Designing a nanobody against a DUF7673 domain-containing protein

How can a binder cover oily side chains on a helical surface while accommodating the charged and polar groups beside them? That is the problem posed by this site on a DUF7673 domain-containing protein, where valines and leucines lie among arginines, aspartates, asparagines and a histidine. Burying nonpolar surface generally helps binding, whereas burying a polar group without a partner costs energy.

Target sequence: MTKNEESLGKLFGAQLVKSLIDIQATKVLRRLVPAALCHTETGGVVGRLLLGLEDGEAHPFNLNDLRRLDPILQDECLLVIALDGTAMLKVRQRIERDDNGRVVWALLNSMWAPKQPNA

Starting nanobody (VHH) sequence: QVQLQESGGGLVQPGGSLRLSCAASGFTFNTVAMSWVRQAPGEGREWVSVISTSSGSTYYVDSVKGRFTIARDNVKNTLYLLMDSLKSDDTAVYYCAKLVPRSGDYPEIYWGQGTQVTVSS

Predicted complex (target, then binder):
């Protein structure tokens, strides 16, 4: 295997991994966003997590709140944290790529952002 | 048939005020979150404000905080945007939007036709 063939194989593999991460992150967010948009204790935990992943200084998240989620939802939250750490796009950017996702951030803020003054 | 009809736009000098209205029909108004969205020429859509259903909690984009107020009248099925201290940067078509959560996906959005707001000296 020549250096050129090894480099092409490595480039193709990296592109495939990025595509798989993107698909998985999109699927997870399409499950988490509906949960976060429910007016429930569980919705609040997921919503505050998503806000915190974008801006942890503005939206601090209490990690102990993850224990209040059922196991399936807890696993999905942990997965989005891990995917956010390995991906080039932030959670907000991923959601807002979809036209119907552009409102999600405004909704999450209206429902779950702290009431403290920003200015 | 969801219908959203905006009105109240127009030409105003900087520092002026306008009140936009959105008359809603074809759905149970008090059960849905509503929003105002604006689009300036050659720009993408900007989510200006949202009003939620349960607590009446609101969101404003930073550029309009303290100047714009979103309100809803559930008796008249009407959404309002009170705009004060208008700036030239507020020039845009303003759309009313109905936000409908759905399982397994981001919310579905129903749009009005828009009303033009022009702020010029």
């Amino acid at each position: 295997m020549t250096k050129n063939e090894e480099s092409l194989g490595k480039l193709f593999g990296a592109q495939l991994v990025k595509s798989l991460i993107d698909i998985q992150a999109t699927k997870v967010l399409r499950r988490l966003v509906p949960a976060a948009l429910c007016h429930t204790e569980t919705g609040g935990v997921v919503g505050r997590l998503l806000l915190g992943l974008e801006d942890g200084e503005a939206h601090p998240f209490n990690l102990n709140d993850l224990r209040r989620l059922d196991p399936i939802l807890q696993d999905e939250c942990l997965l989005v944290i891990a995917l956010d750490g390995t991906a080039m796009l932030k959670v907000r950017q991923r959601i807002e790529r979809d036209d119907n996702g552009r409102v999600v951030w405004a909704l999450l803020n209206s429902m779950w952002a702290p009431k403290q003054p920003n200015a | 048939q969801v219908q959203l009809q905006e009105s109240g736009g127009g030409l105003v000098q900087p520092g002026g005020s306008l009140r936009l209205s959105c008359a809603a029909s074809g759905f149970t108004f008090n059960t849905v979150a509503m929003s105002w969205v604006r689009q300036a020429p050659g720009e993408g859509r900007e989510w200006v404000s949202v009003i939620s259903t349960s607590s009446g909690s609101t969101y404003y984009v930073d550029s309009v905080k303290g100047r714009f107020t979103i309100a809803r009248d559930n008796v008249k099925n009407t959404l309002y945007l009170l705009m004060d201290s208008l700036k030239s940067d507020d020039t845009a078509v303003y759309y009313c939007a109905k936000l409908v959560p759905r399982s397994g996906d981001y919310p579905e959005i129903y749009w009005g036709q828009g009303t033009q707001v022009t702020v010029s000296s």

All structures and binding effects here are computed predictions, not laboratory measurements. Residues are numbered sequentially along each chain, not by an antibody scheme. Every swap is in the binder, which initially meets the target mainly through its CDR2 and CDR3 loops. Each mutant is built on the best design so far, beginning with the starting nanobody, and its swaps are carried forward only if it improves on that design.

1. How does the Pro101Leu/Glu108Lys mutant bind compared with the starting design? Prediction: It binds far more weakly. In the starting CDR3, Pro101 has no lasting target contact and Glu108 only grazes target Asn100, so direct contacts do not explain why the mutant lacks a reliable bound position. Removing a rigid proline or reversing a charge may disturb the loop's shape.

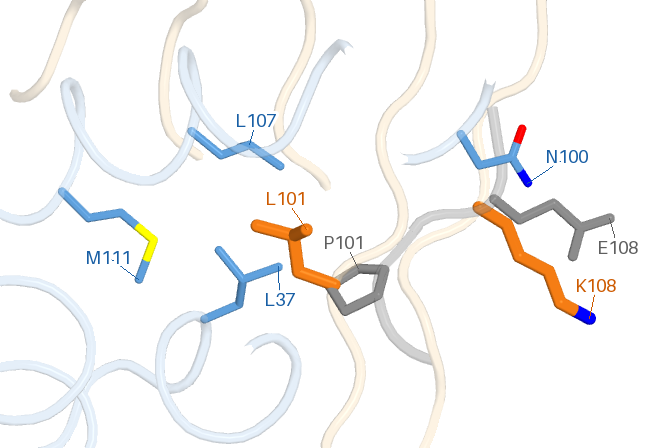
Pro101Leu/Glu108Lys is laid onto the earlier pose, with old side chains gray, new ones orange, and target Leu37, Asn100, Leu107 and Met111 blue. Only one of the repeated predictions is pictured each time, with dashes for its possible hydrogen bonds; some don't hold up in repeat predictions, and the text doesn't count them.

2. Does the Pro107Ser/Ile109Leu mutant gain or lose affinity? Prediction: It loses a great deal. In CDR3, Pro107 rests against target Leu37, Val103 and Val104 and makes a backbone hydrogen bond to target Asn100, while Ile109 touches target Asn100 and Val103. The mutant cannot be placed with confidence. Serine may be too polar for that patch, and leucine's different branching may fit less well.

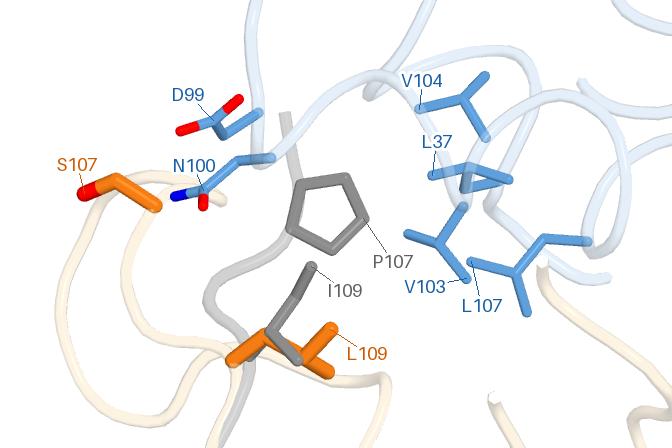
Pro107Ser/Ile109Leu is overlaid on the earlier pose near target Leu37, Asn100, Val103 and Val104.

3. Consider Gly104Asp/Ile109Thr. Does it raise, lower or preserve binding? Prediction: It lowers binding sharply. Gly104 in CDR3 brushes target Arg30 and Pro34. An aspartate might seem a good partner for the arginine, yet no convincing complex emerges. The loop may need glycine's backbone freedom, or threonine may offer target Val103 too little nonpolar surface.

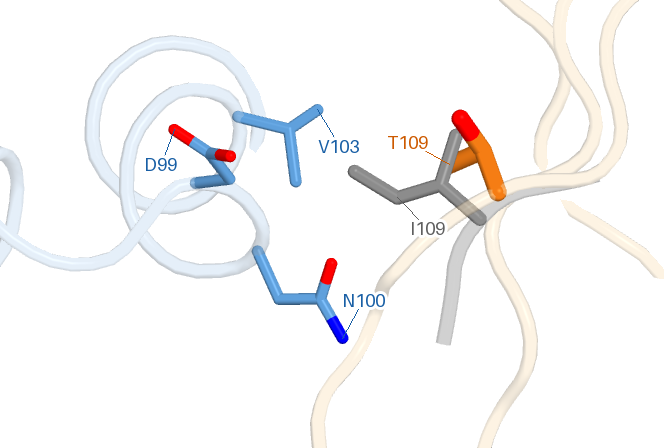
Ile109Thr is laid onto the earlier pose beside target Asp99, Asn100 and Val103.

4. How does the Gly104Ala/Tyr106Phe mutant compare with the best design so far? Prediction: It binds much more weakly. Tyr106 in CDR3 lies against target Arg30, Val33, Ile95, Asp98, Asn100, Gly101 and Val104. Merely removing its hydroxyl and adding a methyl at binder position 104 leaves the docking uncertain. Either small change could be responsible.

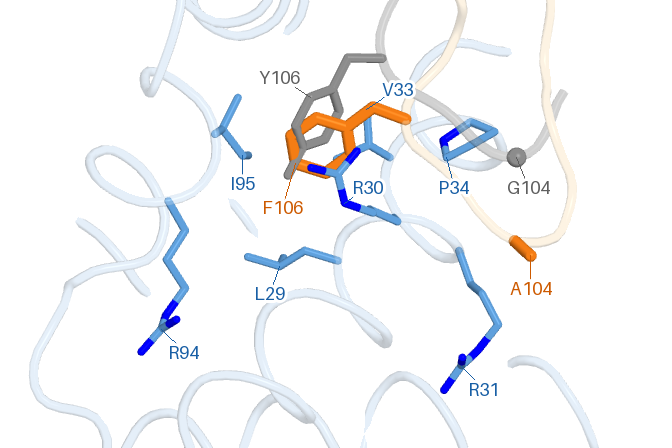
Gly104Ala/Tyr106Phe is shown with target residues including Arg30, Val33, Pro34 and Ile95.

5. Does the Tyr59Phe/Gly104Met mutant gain or lose affinity? Prediction: It loses heavily. Tyr59 in CDR2 leans on target Ala106, Asn109 and Ser110. Phenylalanine keeps the ring but drops the hydroxyl, while methionine adds bulk where CDR3 has no side chain. Crowding is plausible, but there is no trustworthy mutant structure in which to check it.

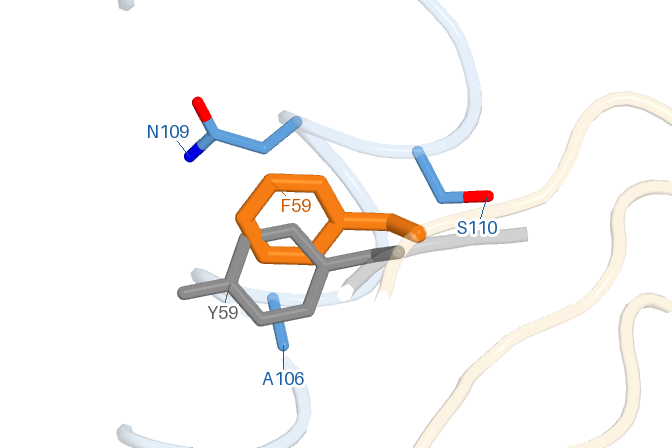
Tyr59Phe is shown beside target Ala106, Asn109 and Ser110.

6. Consider Ser54Thr/Asp105Gln. Does it raise, lower or preserve binding? Prediction: It lowers binding greatly. Ser54 in CDR2 hydrogen-bonds to target His39, and Asp105 in CDR3 forms a salt bridge with target Arg30. The mutant has no well-defined binding mode. Neutral glutamine cannot keep the charge pair, which may explain the loss, though threonine's extra methyl could also interfere.

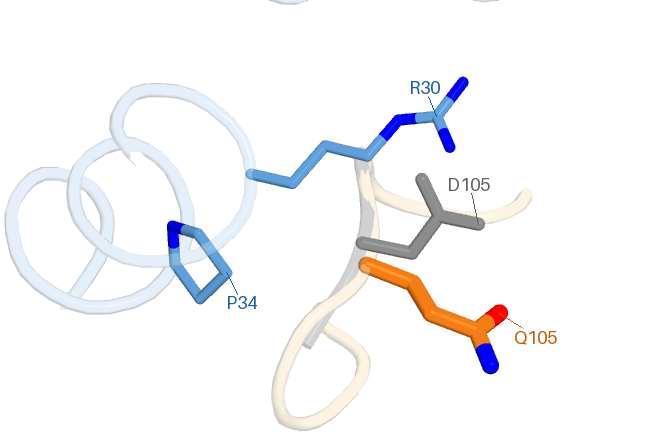
Asp105Gln is shown with target Arg30 and Pro34.

7. How does the Ser54Asp/Ile109Thr mutant bind relative to the best design so far? Prediction: It binds far more weakly. A carboxylate replaces the hydroxyl that bonds to target His39, and a smaller, polar residue replaces the isoleucine against target Val103. Both contacts may suffer, but the mutant's placement is too doubtful to tell.

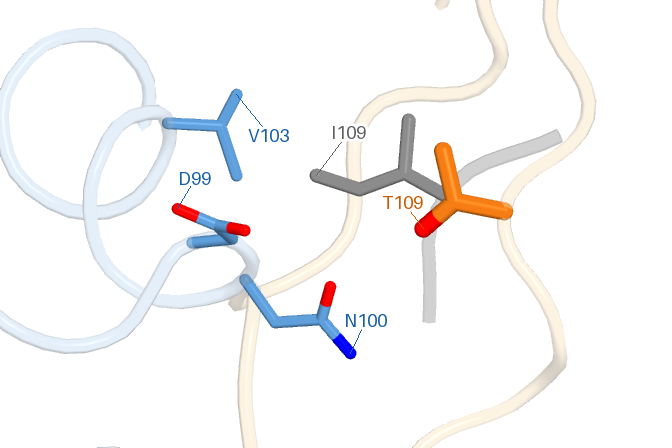
Ile109Thr is overlaid on the earlier pose with target Asp99, Asn100 and Val103.

8. Does the Tyr106Val/Pro107Tyr mutant gain or lose affinity? Prediction: It loses much of its affinity. These CDR3 neighbors normally cover target Val33, Leu37, Ile95, Val103 and Val104, and without them no dependable complex appears. Valine probably reaches less far than the original tyrosine, while the new tyrosine may be too large for proline's place.

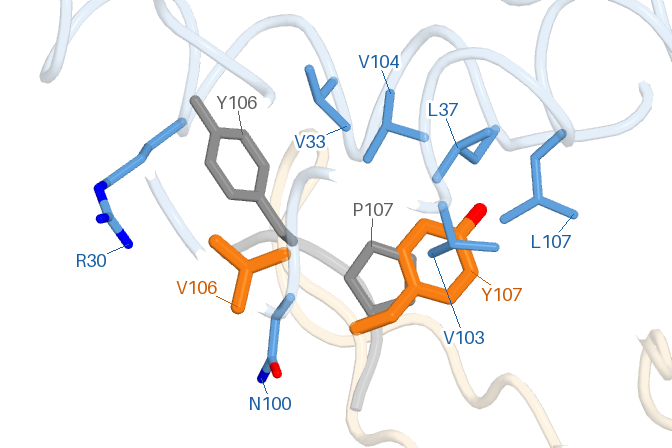
Tyr106Val/Pro107Tyr is laid onto the earlier pose near target Arg30, Val33, Leu37, Val103 and Val104.

9. Consider Arg102Leu/Pro107Leu. Does it raise, lower or preserve binding? Prediction: It lowers binding steeply. The binder's Arg102, in CDR3, only skims target Pro34 and Asn100, whereas its Pro107 sits on the nonpolar patch. Leucine is also nonpolar, yet the mutant finds no clear seat. Proline's compact ring may matter, although the loss of arginine could contribute.

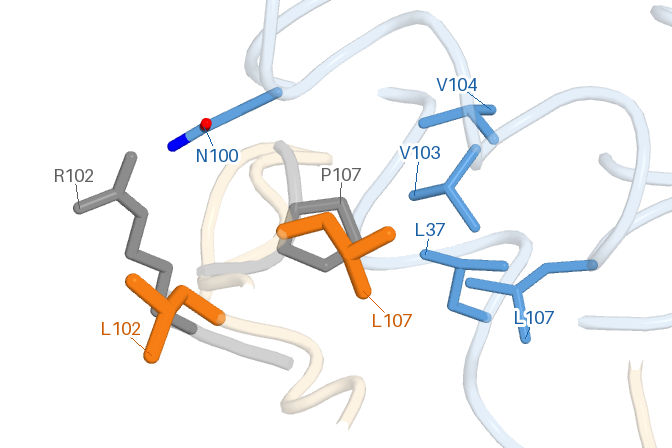
Arg102Leu/Pro107Leu is overlaid on the earlier pose beside target Leu37, Asn100, Val103 and Val104.

10. How does the Val50Tyr/Tyr106Thr mutant compare with the best design so far? Prediction: It binds much more weakly. Val50 in CDR2 fits against target Ala106 and Ser110, where a tyrosine could be cramped. In CDR3, short, polar threonine is unlikely to reproduce Tyr106's broad contact. Both are inferences, since the mutant's orientation is unresolved.

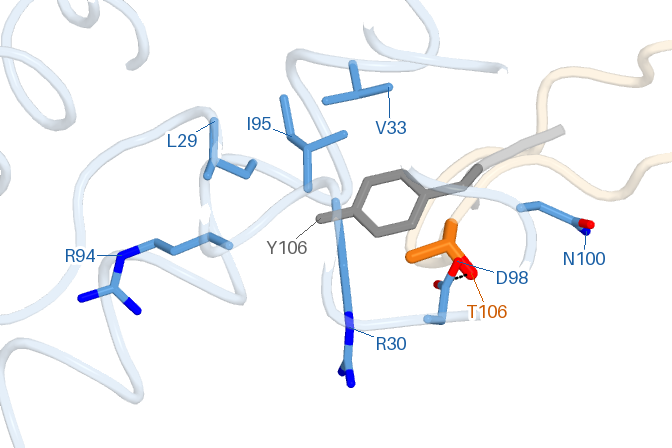
Tyr106Thr is shown among target residues including Arg30, Val33, Ile95 and Asp98.

11. Does the Ser54Asp/Pro107Leu mutant gain or lose affinity? Prediction: It loses by a wide margin. The swaps alter the hydrogen-bond partner of target His39 and the ring against target Leu37, and no credible arrangement results. Each has fared badly with another partner, which casts suspicion on both without isolating either.

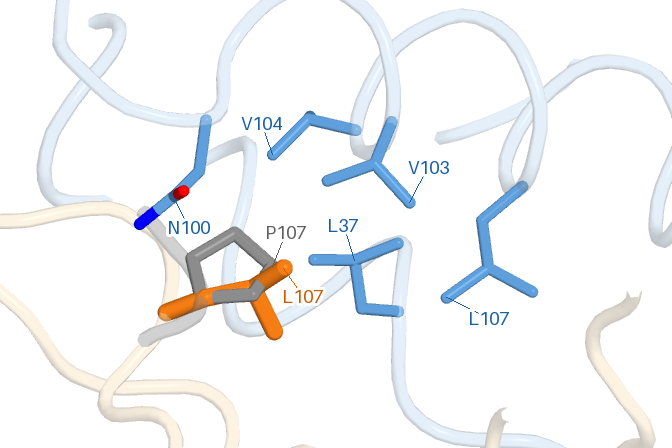
Pro107Leu is shown with target Leu37, Asn100, Val103, Val104 and Leu107.

12. Consider Val50Thr/Tyr106Met. Does it raise, lower or preserve binding? Prediction: It raises binding, and both swaps are carried forward. Met106 keeps tyrosine's contacts with target Arg30, Val33, Ile95 and Val104 but gives up those with Asp98, Asn100 and Gly101. A long, flexible, nonpolar chain may suit this spot better than a ring or a short branch. The nanobody shifts, and Thr50 meets target Leu107 instead of Ala106 and Ser110. In the framework, Val37 now reaches target Val103, Arg45 reaches target Asp99, and Trp47 trades target Arg102 for Ala106. Binder Tyr59 leaves target Ala106 and Asn109. The gain could come from either swap or from the resettling as a whole.

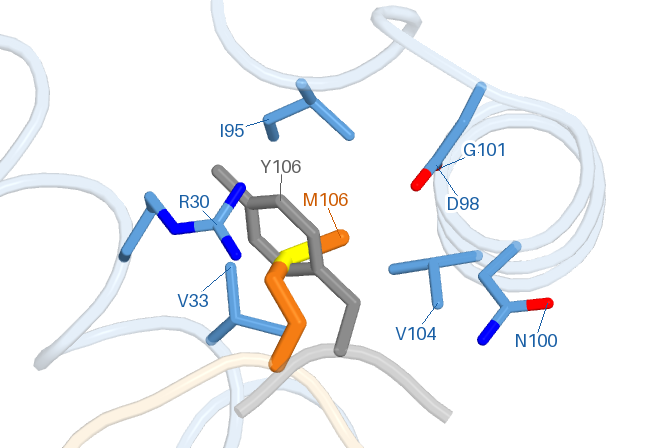
Tyr106Met is shown among target residues including Arg30, Val33, Ile95 and Val104.

13. How does the Gly104Glu/Ile109Gln mutant bind compared with the best design so far? Prediction: It binds far more weakly. Gly104 lightly touches target Arg30 and Arg31, and Ile109 rests on target Asn100 and Val103, but neither replacement holds a steady contact. The pose moves, so binder Asp105 and Met106 lose target Arg30 and binder Tyr59 loses target Ser110. A new contact between binder Leu99 and target Leu37 apparently cannot compensate. The polar replacements may be unseating CDR3.

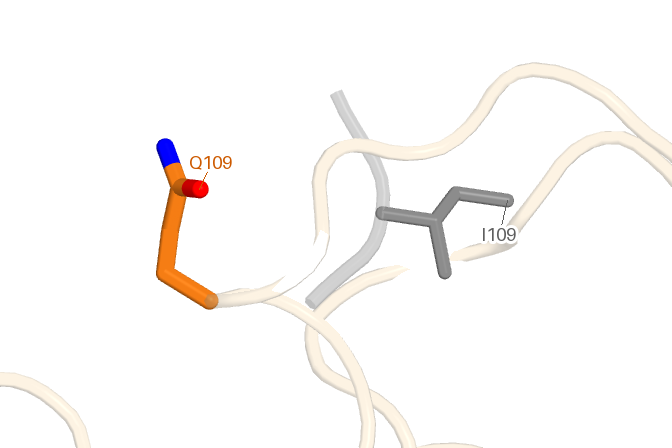
Ile109Gln is shown with the old binder laid onto the new pose and no target residue near enough to draw.

14. Does the Ser55Ile/Asp105Arg mutant gain or lose affinity? Prediction: It suffers a large loss. Ser55 in CDR2 has only a glancing contact with target His39, while Asp105 pairs with target Arg30. The mutant cannot be positioned reliably. Repulsion between arginines is the likeliest cause, though isoleucine is not tested alone.

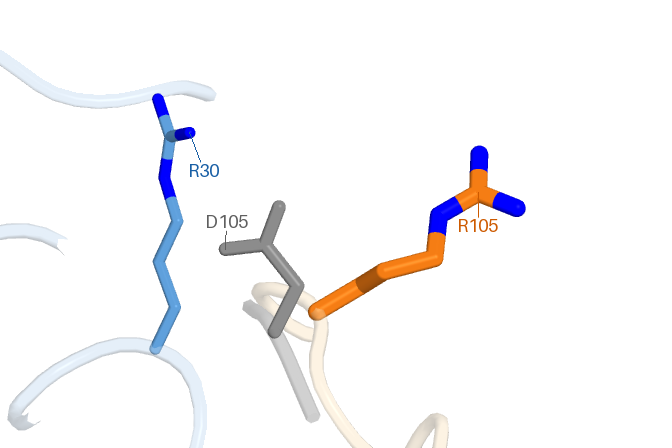
Asp105Arg is shown beside target Arg30.

15. Consider Ser55Asn/Leu99Trp. Does it raise, lower or preserve binding? Prediction: It raises binding, and both swaps join the best design so far. Leu99 in CDR3 by now scarcely reaches target Leu107, whereas tryptophan spreads over target Val103, Val104 and Leu107. Binder Met106 gains a backbone-to-backbone hydrogen bond with target Arg30, although binder Pro107 loses target Val104. Asn55, like serine, only grazes target His39. The large indole ring therefore probably supplies the gain by burying nonpolar surface, but the paired swaps leave that unproven.

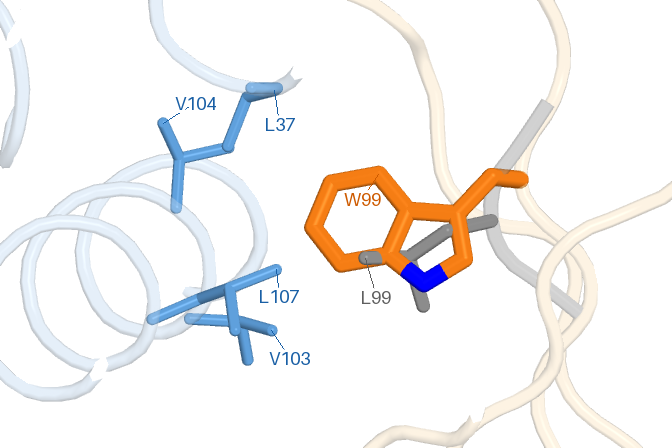
Leu99Trp is shown with target Leu37, Val103, Val104 and Leu107.

16. How does the Glu108Lys/Ile109Thr mutant compare with the best design so far? Prediction: It binds much more weakly. Lys108 lacks even glutamate's faint contact with target Asn100. Thr109 hydrogen-bonds to that asparagine but loses isoleucine's contact with target Val103. In the framework, Trp111 gains target Asn100 and Arg45 loses target Asp99. The new hydrogen bond may be a poor trade for nonpolar packing, and the charge reversal may add to the cost.

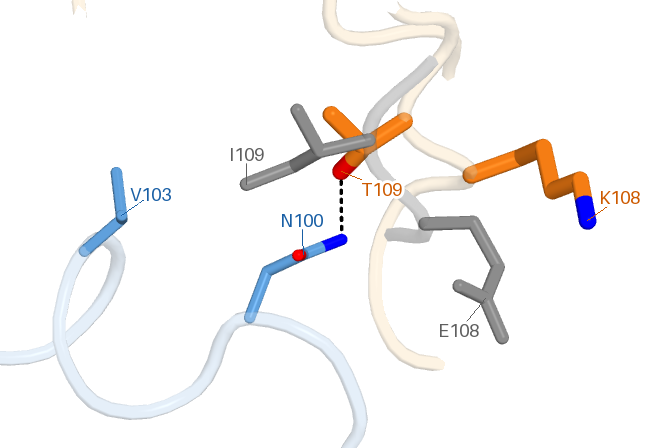
Glu108Lys/Ile109Thr is shown beside target Asn100 and Val103.

17. Does the Ser57Arg/Asp105Glu mutant gain or lose affinity? Prediction: Neither; affinity is about the same, so the swaps are not kept. In CDR2, Ser57 hardly meets target His39, while arginine lies against it and forms a hydrogen bond. Glu105 keeps the salt bridge to target Arg30 but not aspartate's close packing, and binder Met106 loses its backbone bond to that arginine. The gains and losses may cancel.

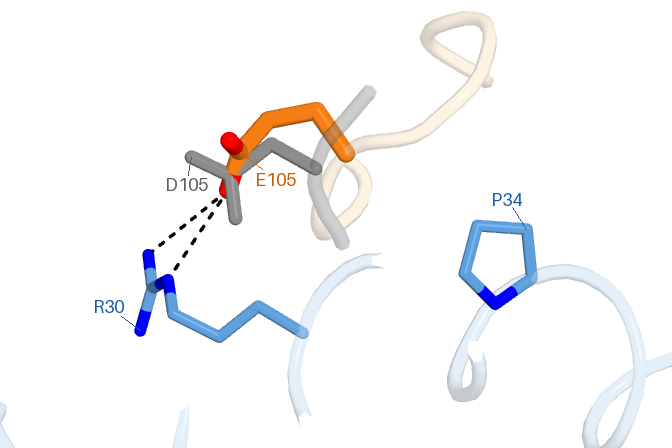
Asp105Glu is shown with target Arg30 and Pro34.

The best design overall carries Val50Thr/Ser55Asn/Leu99Trp/Tyr106Met. It is predicted to bind far better than the starting nanobody, with a confidently modelled interface.

Final sequence: QVQLQESGGGLVQPGGSLRLSCAASGFTFNTVAMSWVRQAPGEGREWVSTISTSNGSTYYVDSVKGRFTIARDNVKNTLYLLMDSLKSDDTAVYYCAKWVPRSGDMPEIYWGQGTQVTVSS

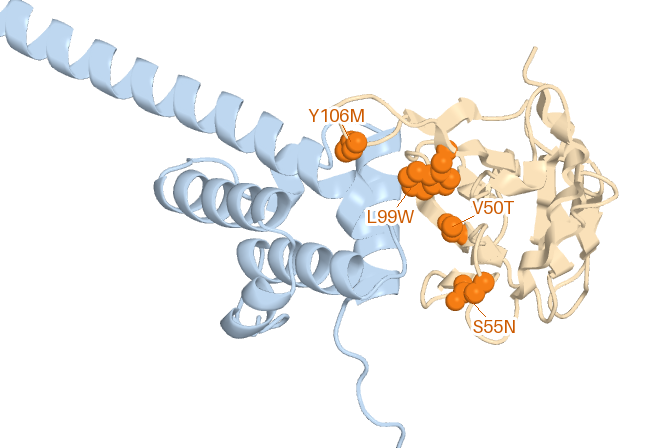
The whole final complex is shown with the target pale blue, the binder pale orange and the side chains that differ from the start as orange spheres.

What does this target want from a binder? The predictions favor nonpolar cover from CDR3: a broad aromatic at 99 over target Val103, Val104 and Leu107, a flexible methionine at 106 against target Val33 and Ile95, proline at 107 on target Leu37, and isoleucine at 109 on target Val103. They also favor an acid at binder position 105, aspartate or glutamate, to pair with target Arg30. Support comes from binder Thr50 on target Leu107, from binder Tyr59, now hydrogen-bonded to target His39, and from framework Val37, Arg45, Trp47 and the Tyr60 backbone.

Because every mutant pairs two swaps, warnings about single positions are tentative. Within that limit, the predictions favor keeping the binder's Ser54, Gly104, Pro107 and Ile109, and avoiding a bulky ring at 50, a neutral or positive residue at 105, a short branched side chain at 106 and lysine at 108.